Reshaping a minibinder against a four-helix bundle

The starting design is an 86-residue helical minibinder that lays its third helix across a four helix bundle protein from Bacteroidota, with some support from its fourth helix. All structures and binding outcomes here come from computation, not from measurement.

The target, which may be one domain of the full protein: MATIQSFEDLKVWQKSRILCNEIFDLITTGKFSKDFALVDQINKSSGSVMDNIAEGFGRMGNKEFINFLTYTYGSALECKSQLYRALDRKYMSKEKSEELFDLIEEIKKMTNALISYLGHSDLKGQKFKVRDNKKG

The starting binder: MSPEDLKELGELLAIGLEMDDLEEFEAEVERLYGPDTSDLYDIAKDFVAVAGALFRQGLEESEDPEEEKEDYKEDNRAVIERYRRQ

Structure prediction before any mutation:
Amino acid sequence: MATIQSFEDLKVWQKSRILCNEIFDLITTGKFSKDFALVDQINKSSGSVMDNIAEGFGRMGNKEFINFLTYTYGSALECKSQLYRALDRKYMSKEKSEELFDLIEEIKKMTNALISYLGHSDLKGQKFKVRDNKKG
Amino acid sequence: MSPEDLKELGELLAIGLEMDDLEEFEAEVERLYGPDTSDLYDIAKDFVAVAGALFRQGLEESEDPEEEKEDYKEDNRAVIERYRRQ
């Protein structure tokens, strides 16, 4: 039987893991490592990108996954904003910032694509007894 | 995504959602489109993985497995058709 943990198979999760590793390398060396407040902020935001994908995938139903993917998208934006602060403080090269910004944009694109897909596949959701809550 | 991207994604999904094996889908995409991975390849792989996981979960919870299989197929055809009409 080849039933394995499936969130590890997601490319968007794998790219988010790469982002987290890149962030770790930045925040543990040089001047960046001494900016304790920014280190704490970006460690949390980058981890949330990765972790919300995993948690959302483990949840039941498309709506729950969409909600967690929305959190991933917001965390990716937060992480990008924090990287601009790191760049302005000269904690990394412009070339490195461009690499990380590209990776974040890939994650955002893949996250939005999944949200769109899950929204369209919601057609069968009406077969289950589900209370319609538009405030969500 | 551009209309051309959505049409290509629809074709990739048509291939992948007919297959039972994610590894076989990956091999087929590489054979058709080459070793270089595009954004669309990664997106399609994630769609196929998510669709498969949701289907298996729905099947485990279903009192009528044949109805669940038909709903899965119909839902996927609708999504593929929407993408192809871009």
């Amino acid at each position: 039987m080849a039933t394995i943990q499936s969130f590890e198979d997601l490319k968007v999760w794998q790219k988010s893991r790469i982002l987290c590793n890149e962030i770790f390398d930045l925040i543990t060396t040089g001047k960046f490592s001494k900016d304790f407040a920014l280190v704490d902020q970006i460690n949390k935001s980058s981890g949330s990108v990765m972790d919300n994908i995993a948690e959302g995938f483990g949840r039941m139903g498309n709506k729950e996954f969409i909600n967690f993917l929305t959190y991933t998208y917001g965390s990716a934006l937060e992480c990008k904003s924090q990287l601009y602060r790191a760049l302005d403080r000269k904690y990394m090269s412009k070339e490195k910032s461009e690499e990380l910004f590209d990776l974040i944009e890939e994650i955002k694109k893949m996250t939005n694509a999944l949200i769109s897909y899950l929204g369209h596949s919601d057609l069968k959701g009406q077969k289950f007894k589900v209370r319609d809550n538009k405030k969500g | 995504m551009s209309p051309e991207d959505l049409k290509e994604l629809g074709e990739l999904l048509a291939i992948g959602l007919e297959m039972d094996d994610l590894e076989e889908f990956e091999a087929e995409v590489e054979r058709l489109y080459g070793p270089d991975t595009s954004d669309l390849y990664d997106i399609a792989k994630d769609f196929v993985a998510v669709a498969g996981a949701l289907f298996r979960q729905g099947l485990e919870e279903s009192e009528d497995p044949e109805e669940e299989k038909e709903d899965y197929k119909e839902d996927n055809r609708a999504v593929i058709e929407r993408y192809r009409r871009q």

Along helix 3, the binder's I43, F47, V50 and A53 cover a largely hydrophobic stretch of the target that includes M110, A113, L114, Y117, F57 and F65. Beside it, the binder's D42 forms a salt bridge with target K15, and its D46 hydrogen bonds to the backbone of target K11 and V12. Each mutant below is built on the best design so far, called the parent sequence, and compared with it.

The first mutant pairs V to T at position 50 with Q to A at position 57. Both are on helix 3, where V50 rests against target F57 and F65, and Q57 against target M60. The predicted advantage goes to the parent sequence, by a wide margin. The mutant has no reliable docked arrangement, so there are no new contacts to read. Threonine puts a hydroxyl beside aromatic rings and alanine shortens the reach toward M60, and either could be costly.

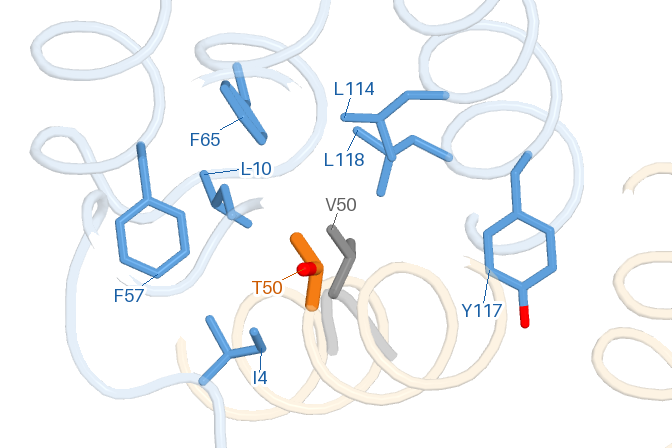
V to T at position 50 near target F57 and F65, with the old side chain in gray, the new one in orange and target residues in blue. Dashes in these pictures mark polar contacts in a single prediction; the text counts only contacts that most of the models share.

Next is I to D at position 43, a helix 3 residue that lies against target K109, M110 and A113. The predicted effect is unfavorable for binding. Aspartate keeps only the contact with M110 and forms no salt bridge with K109. This spot probably suits a hydrocarbon side chain, since a carboxylate is costly to shield from water.

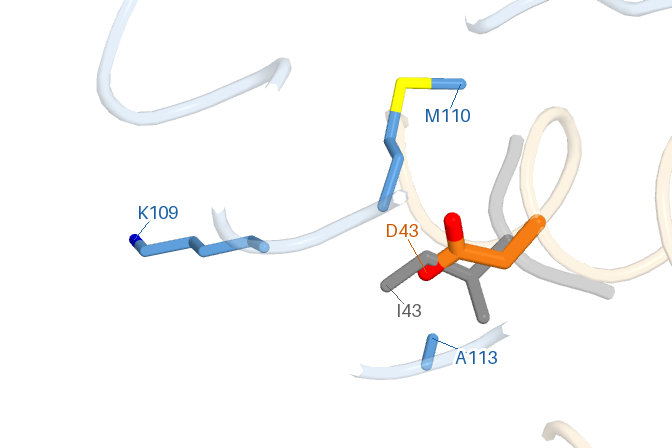
I to D at position 43, with target K109, M110 and A113.

K to S at position 45 changes a helix 3 lysine that leans on target K11, bringing positive charges close together. Against this target, the edit is predicted to be strongly favorable. Serine still touches K11, and elsewhere the binder's L22 meets target D9 while its D75 forms a salt bridge with target K127. Relief of charge repulsion is the likely reason for the gain. S45 is carried forward into the parent sequence.

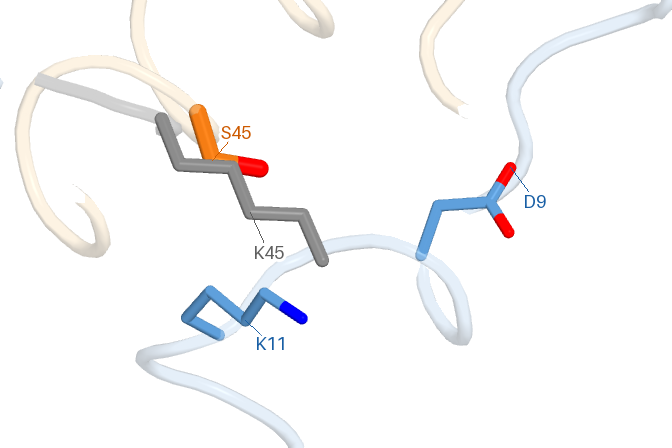
K to S at position 45, with target D9 and K11.

On helix 4, Y to F at position 83 takes the hydroxyl off a tyrosine that only grazes target Y117. Here predicted binding worsens. Phenylalanine makes no lasting contact with the target, although the binder's Q57 regains its contact with target M60. So faint an original contact does little to explain the loss.

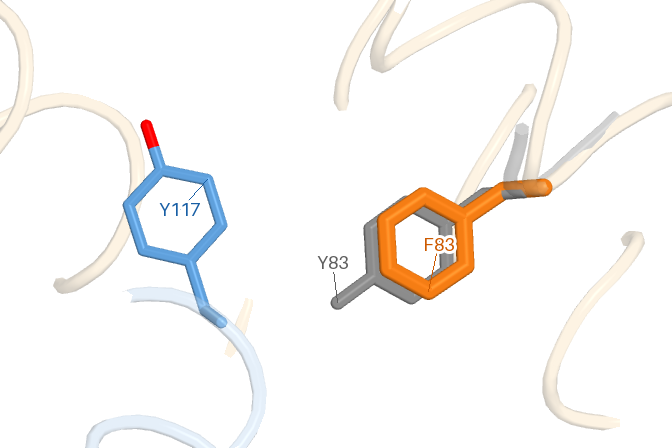
Y to F at position 83, with target Y117.

Another mutant combines D to I at position 46 with V to L at position 50. In the parent sequence, D46 nestles against target L10, K11 and L114 and makes its backbone hydrogen bonds, while V50 sits on target F57 and F65. With these edits, the binder is expected to bind much less tightly. It docks differently, with I46 just brushing target Q5 and L114, and L50 over at target Q126. An isoleucine side chain cannot hydrogen bond, and leucine may fit the aromatic patch poorly, but the two effects cannot be separated.

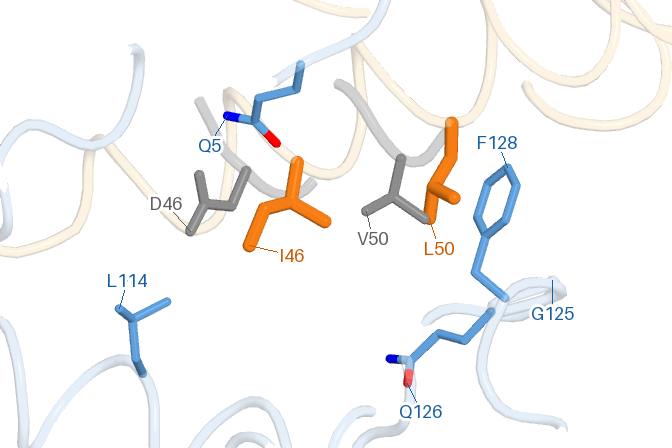
D to I at position 46 and V to L at position 50, with the old binder laid onto the new pose, near target Q5, L114 and Q126.

S to A at position 45 comes together with Y to L at position 72. S45 touches target K11, and Y72, on helix 4, skims target K127. The computed effect on binding is highly detrimental. A45 still touches K11, but L72 has no steady contact. The bridge from binder D75 to target K127 disappears, while one appears from binder E26 to target K11. Alanine is uncharged like serine, so renewed repulsion is an unlikely cause. The serine hydroxyl or the tyrosine ring may matter, and this mutant cannot say which.

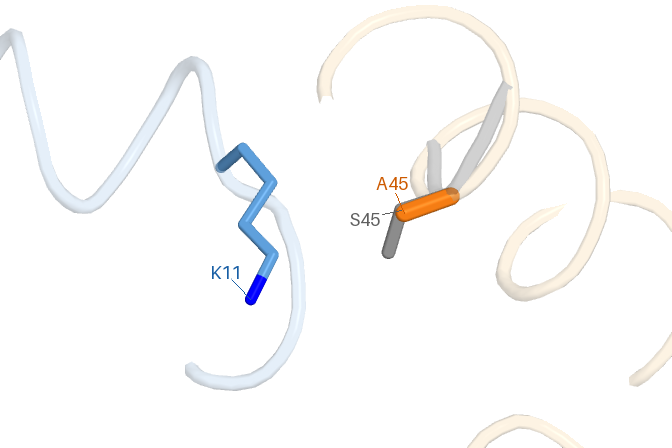
S to A at position 45, with target K11.

E to W at position 74 swaps a helix 4 glutamate with no steady target contact for a large aromatic residue. In the predicted comparison, the parent sequence comes out far ahead. No dependable bound pose emerges for the mutant. The contacts do not explain this, though losing a charge and adding so much bulk might disturb the binder's own surface.

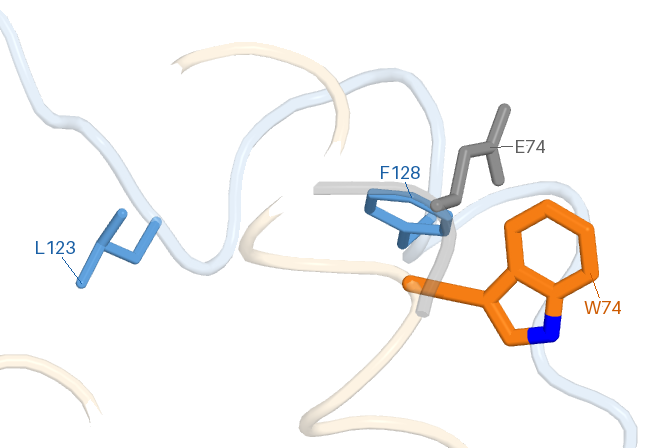
E to W at position 74, with target L123 and F128.

Back on helix 3, F to I at position 47 is paired with L to Q at position 54. F47 spans target A113, L114 and Y117, while L54 lies on target M60 and F128. The modelled effect is favorable for binding. I47 keeps only Y117, and Q54 trades hydrophobic packing for a hydrogen bond to target N62. The bridge from binder D75 to target K127 is lost, so it seems dispensable. The gain could come from the polar pairing, an easier fit at position 47, or both. I47 and Q54 join S45 in the parent sequence.

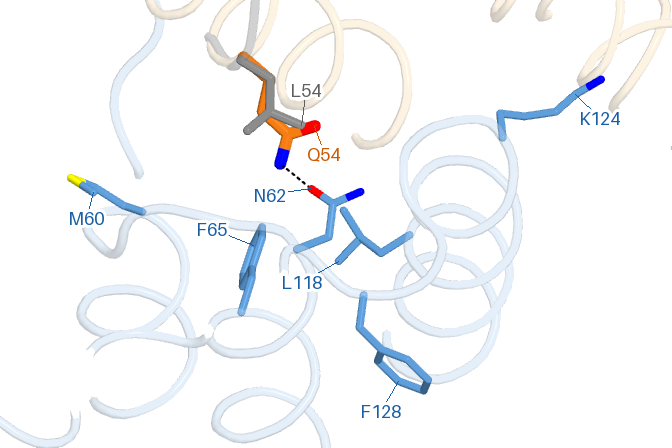
L to Q at position 54, with target M60, N62, F65 and F128.

The next pair is R to K at position 82 and Y to N at position 83, both on helix 4. R82 rests on target H120, and Y83 lightly touches target A113 and Y117. For this target, the prediction is strongly unfavorable. K82 still meets H120, but N83 holds no steady contact. Arginine's flat end may suit the histidine ring better than lysine's does. Replacing Y83 was also costly on its own earlier, so either edit could contribute.

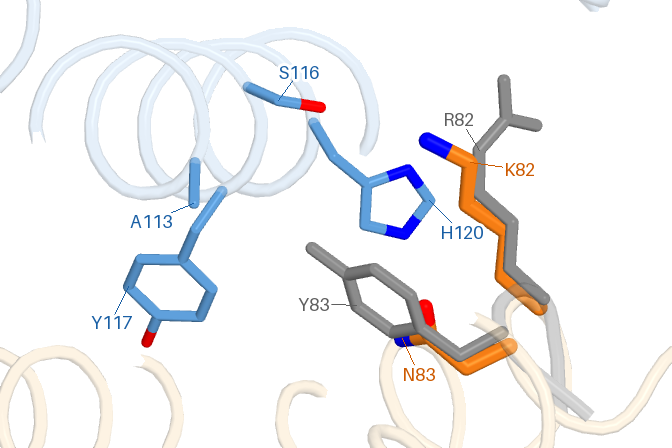
R to K at position 82 and Y to N at position 83, with target A113, Y117 and H120.

D to S at position 39 removes a negative charge on helix 3 that sits close to the target's negative E106. Predicted binding holds at about the same level. Serine hydrogen bonds to target K109. Aspartate can form a salt bridge with that lysine, as it does in the starting design, so the edit may give up about as much attraction as repulsion. D39 stays.

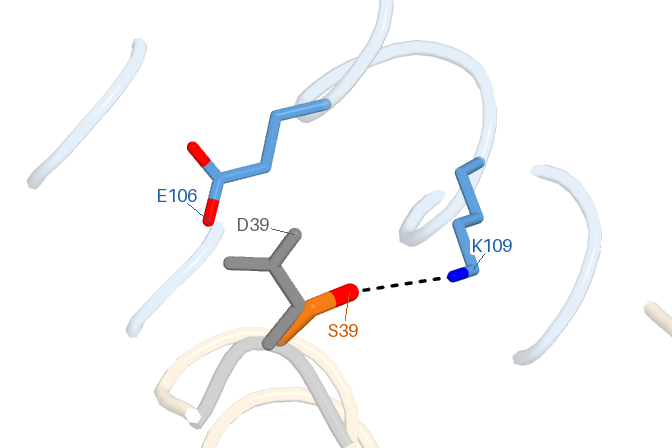
D to S at position 39, with target E106 and K109.

F to E at position 55 replaces a helix 3 residue with no regular target contact. With this edit, the binder is predicted to bind less tightly. Glutamate makes no steady contact either. Salt bridges appear from binder E26 to target K11 and from binder D39 to target K109, while binder R56 loses its hold on target I4. The effect is probably indirect, perhaps because the phenylalanine helps support the binder's fold.

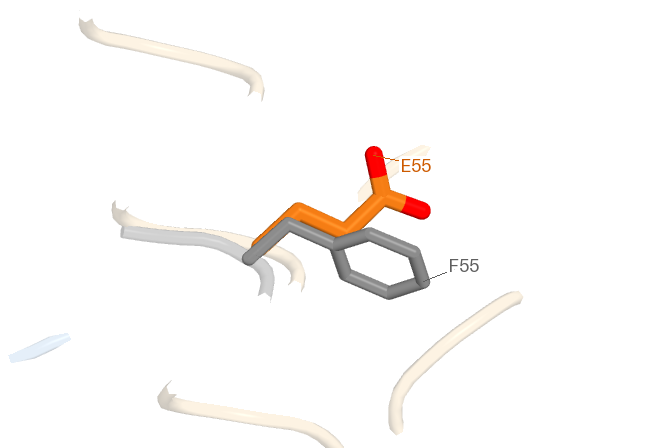
F to E at position 55, with no target residue close enough to be drawn.

I to Y at position 47 puts an aromatic ring where isoleucine touches target Y117. The expected effect on binding is severely detrimental. Tyrosine reaches target A113, L114 and Y117 and hydrogen bonds to the backbone of A113. The binder also shifts on the target, and its D39 bridges to target K109. Phenylalanine reached the same residues in earlier designs, so a ring can fit here. The extra length and polarity of the hydroxyl may be what pushes the helix out of place.

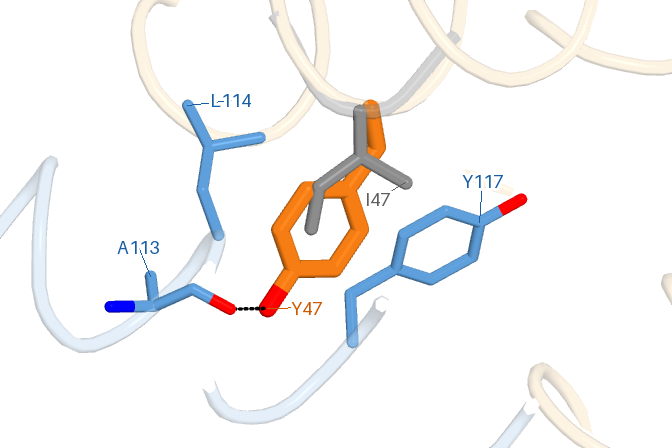
I to Y at position 47, with target A113, L114 and Y117.

On helix 1, D to E at position 5 lengthens an acidic residue that has no steady target contact. Mutant and parent sequence are roughly tied in predicted binding. Glutamate reaches target K109 to form a salt bridge, while binder R56 slips off target I4. An exposed ion pair competes with water and may add little. The edit is not kept.

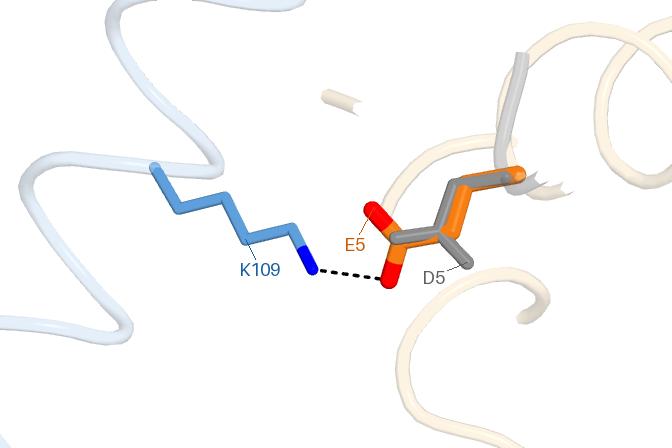
D to E at position 5, with target K109.

G to A at position 58 adds a methyl group to a helix 3 residue with no lasting target contact. The computed effect is about neutral for binding, so G58 stays. Alanine makes no steady contact either, while binder D39 pairs with target K109 and binder R56 leaves target I4. Alanine usually favors a helix more than glycine does, but that brings no evident benefit here.

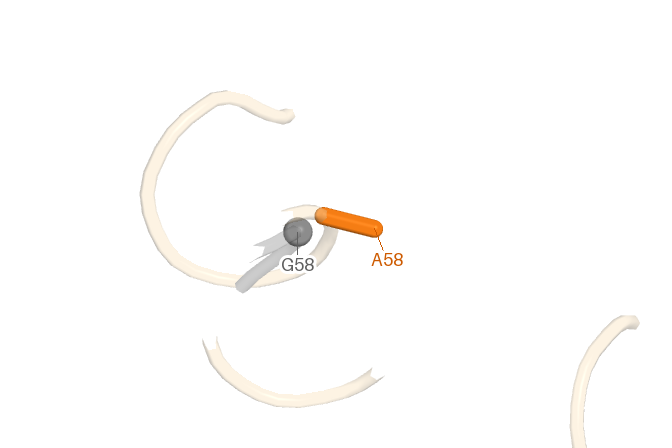
G to A at position 58, with no target residue close enough to be drawn.

D to E at position 5 returns alongside D to S at position 21. D5 has no steady contact, and D21, in a loop, brushes target A2 and T3. The pair has essentially no predicted effect against the target. E5 again bridges to target K109, and S21 grazes target M1 and T3. Binder D39 also bridges to K109 and is no longer close to target E106, while binder F55 meets target M1. These look like low-stakes rearrangements at the rim, and neither edit is kept.

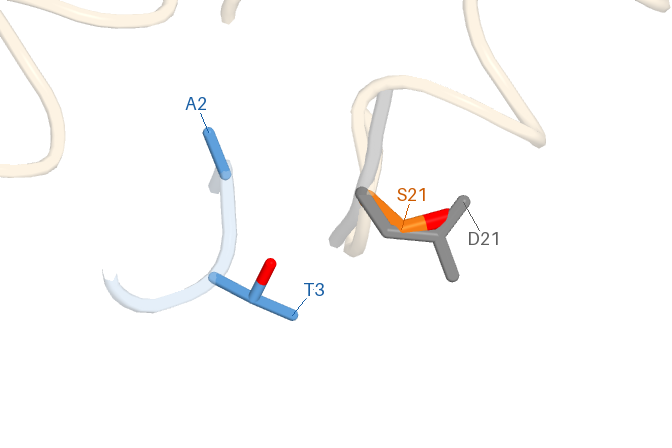
D to S at position 21, with target A2 and T3.

A to G at position 51 removes a helix 3 methyl group that only just touches target Y117. Modelled binding worsens sharply. Glycine still grazes Y117, and binder D39 gains its bridge to target K109, so the contacts do not account for the drop. Glycine may loosen the helix between V50 and Q54, where it has to stay well ordered.

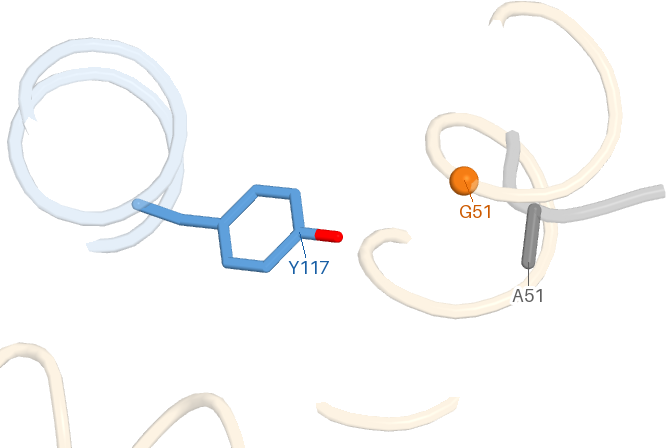
A to G at position 51, with target Y117.

The best design overall carries K to S at position 45, F to I at position 47 and L to Q at position 54. It is predicted to bind far better than the starting design, with a confidently modelled interface.

Its sequence: MSPEDLKELGELLAIGLEMDDLEEFEAEVERLYGPDTSDLYDIASDIVAVAGAQFRQGLEESEDPEEEKEDYKEDNRAVIERYRRQ

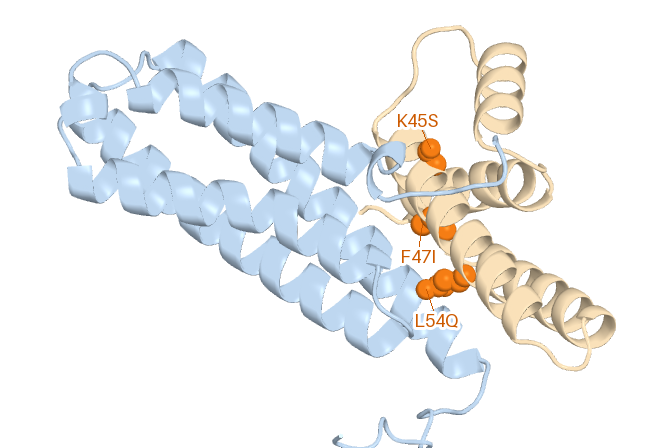
The whole final complex, with the target in pale blue, the binder in pale orange and the side chains that differ from the start as orange spheres.

For this target, the predictions favor a firm helix 3 with compact hydrophobic side chains: I43 against target K109, M110 and A113, I47 against target Y117, and V50 and A53 against the aromatic patch around target F57. Around them they favor well-placed polar groups, with D42 at target K15, D46 at the backbone of target K11 and V12, and Q54 at target N62. The clearest single gain in predicted binding comes from a small, uncharged serine beside target K11. On helix 4, the favored design keeps V79 on target Y117, R82 on target H120, and tyrosine at position 83. The evidence for the choices at positions 46, 50, 54 and 82, and for isoleucine over phenylalanine at 47, comes only from paired edits.

The predictions disfavor lysine at binder position 45, aspartate at 43, tyrosine at 47 and glycine at 51. They also disfavor glutamate at 55 and tryptophan at 74, even though the original residues make no steady contact with the target. Extra salt bridges to target K109 bring no clear predicted gain, so the priority is to keep helix 3 seated on the hydrophobic stretch with no positive charge facing target K11.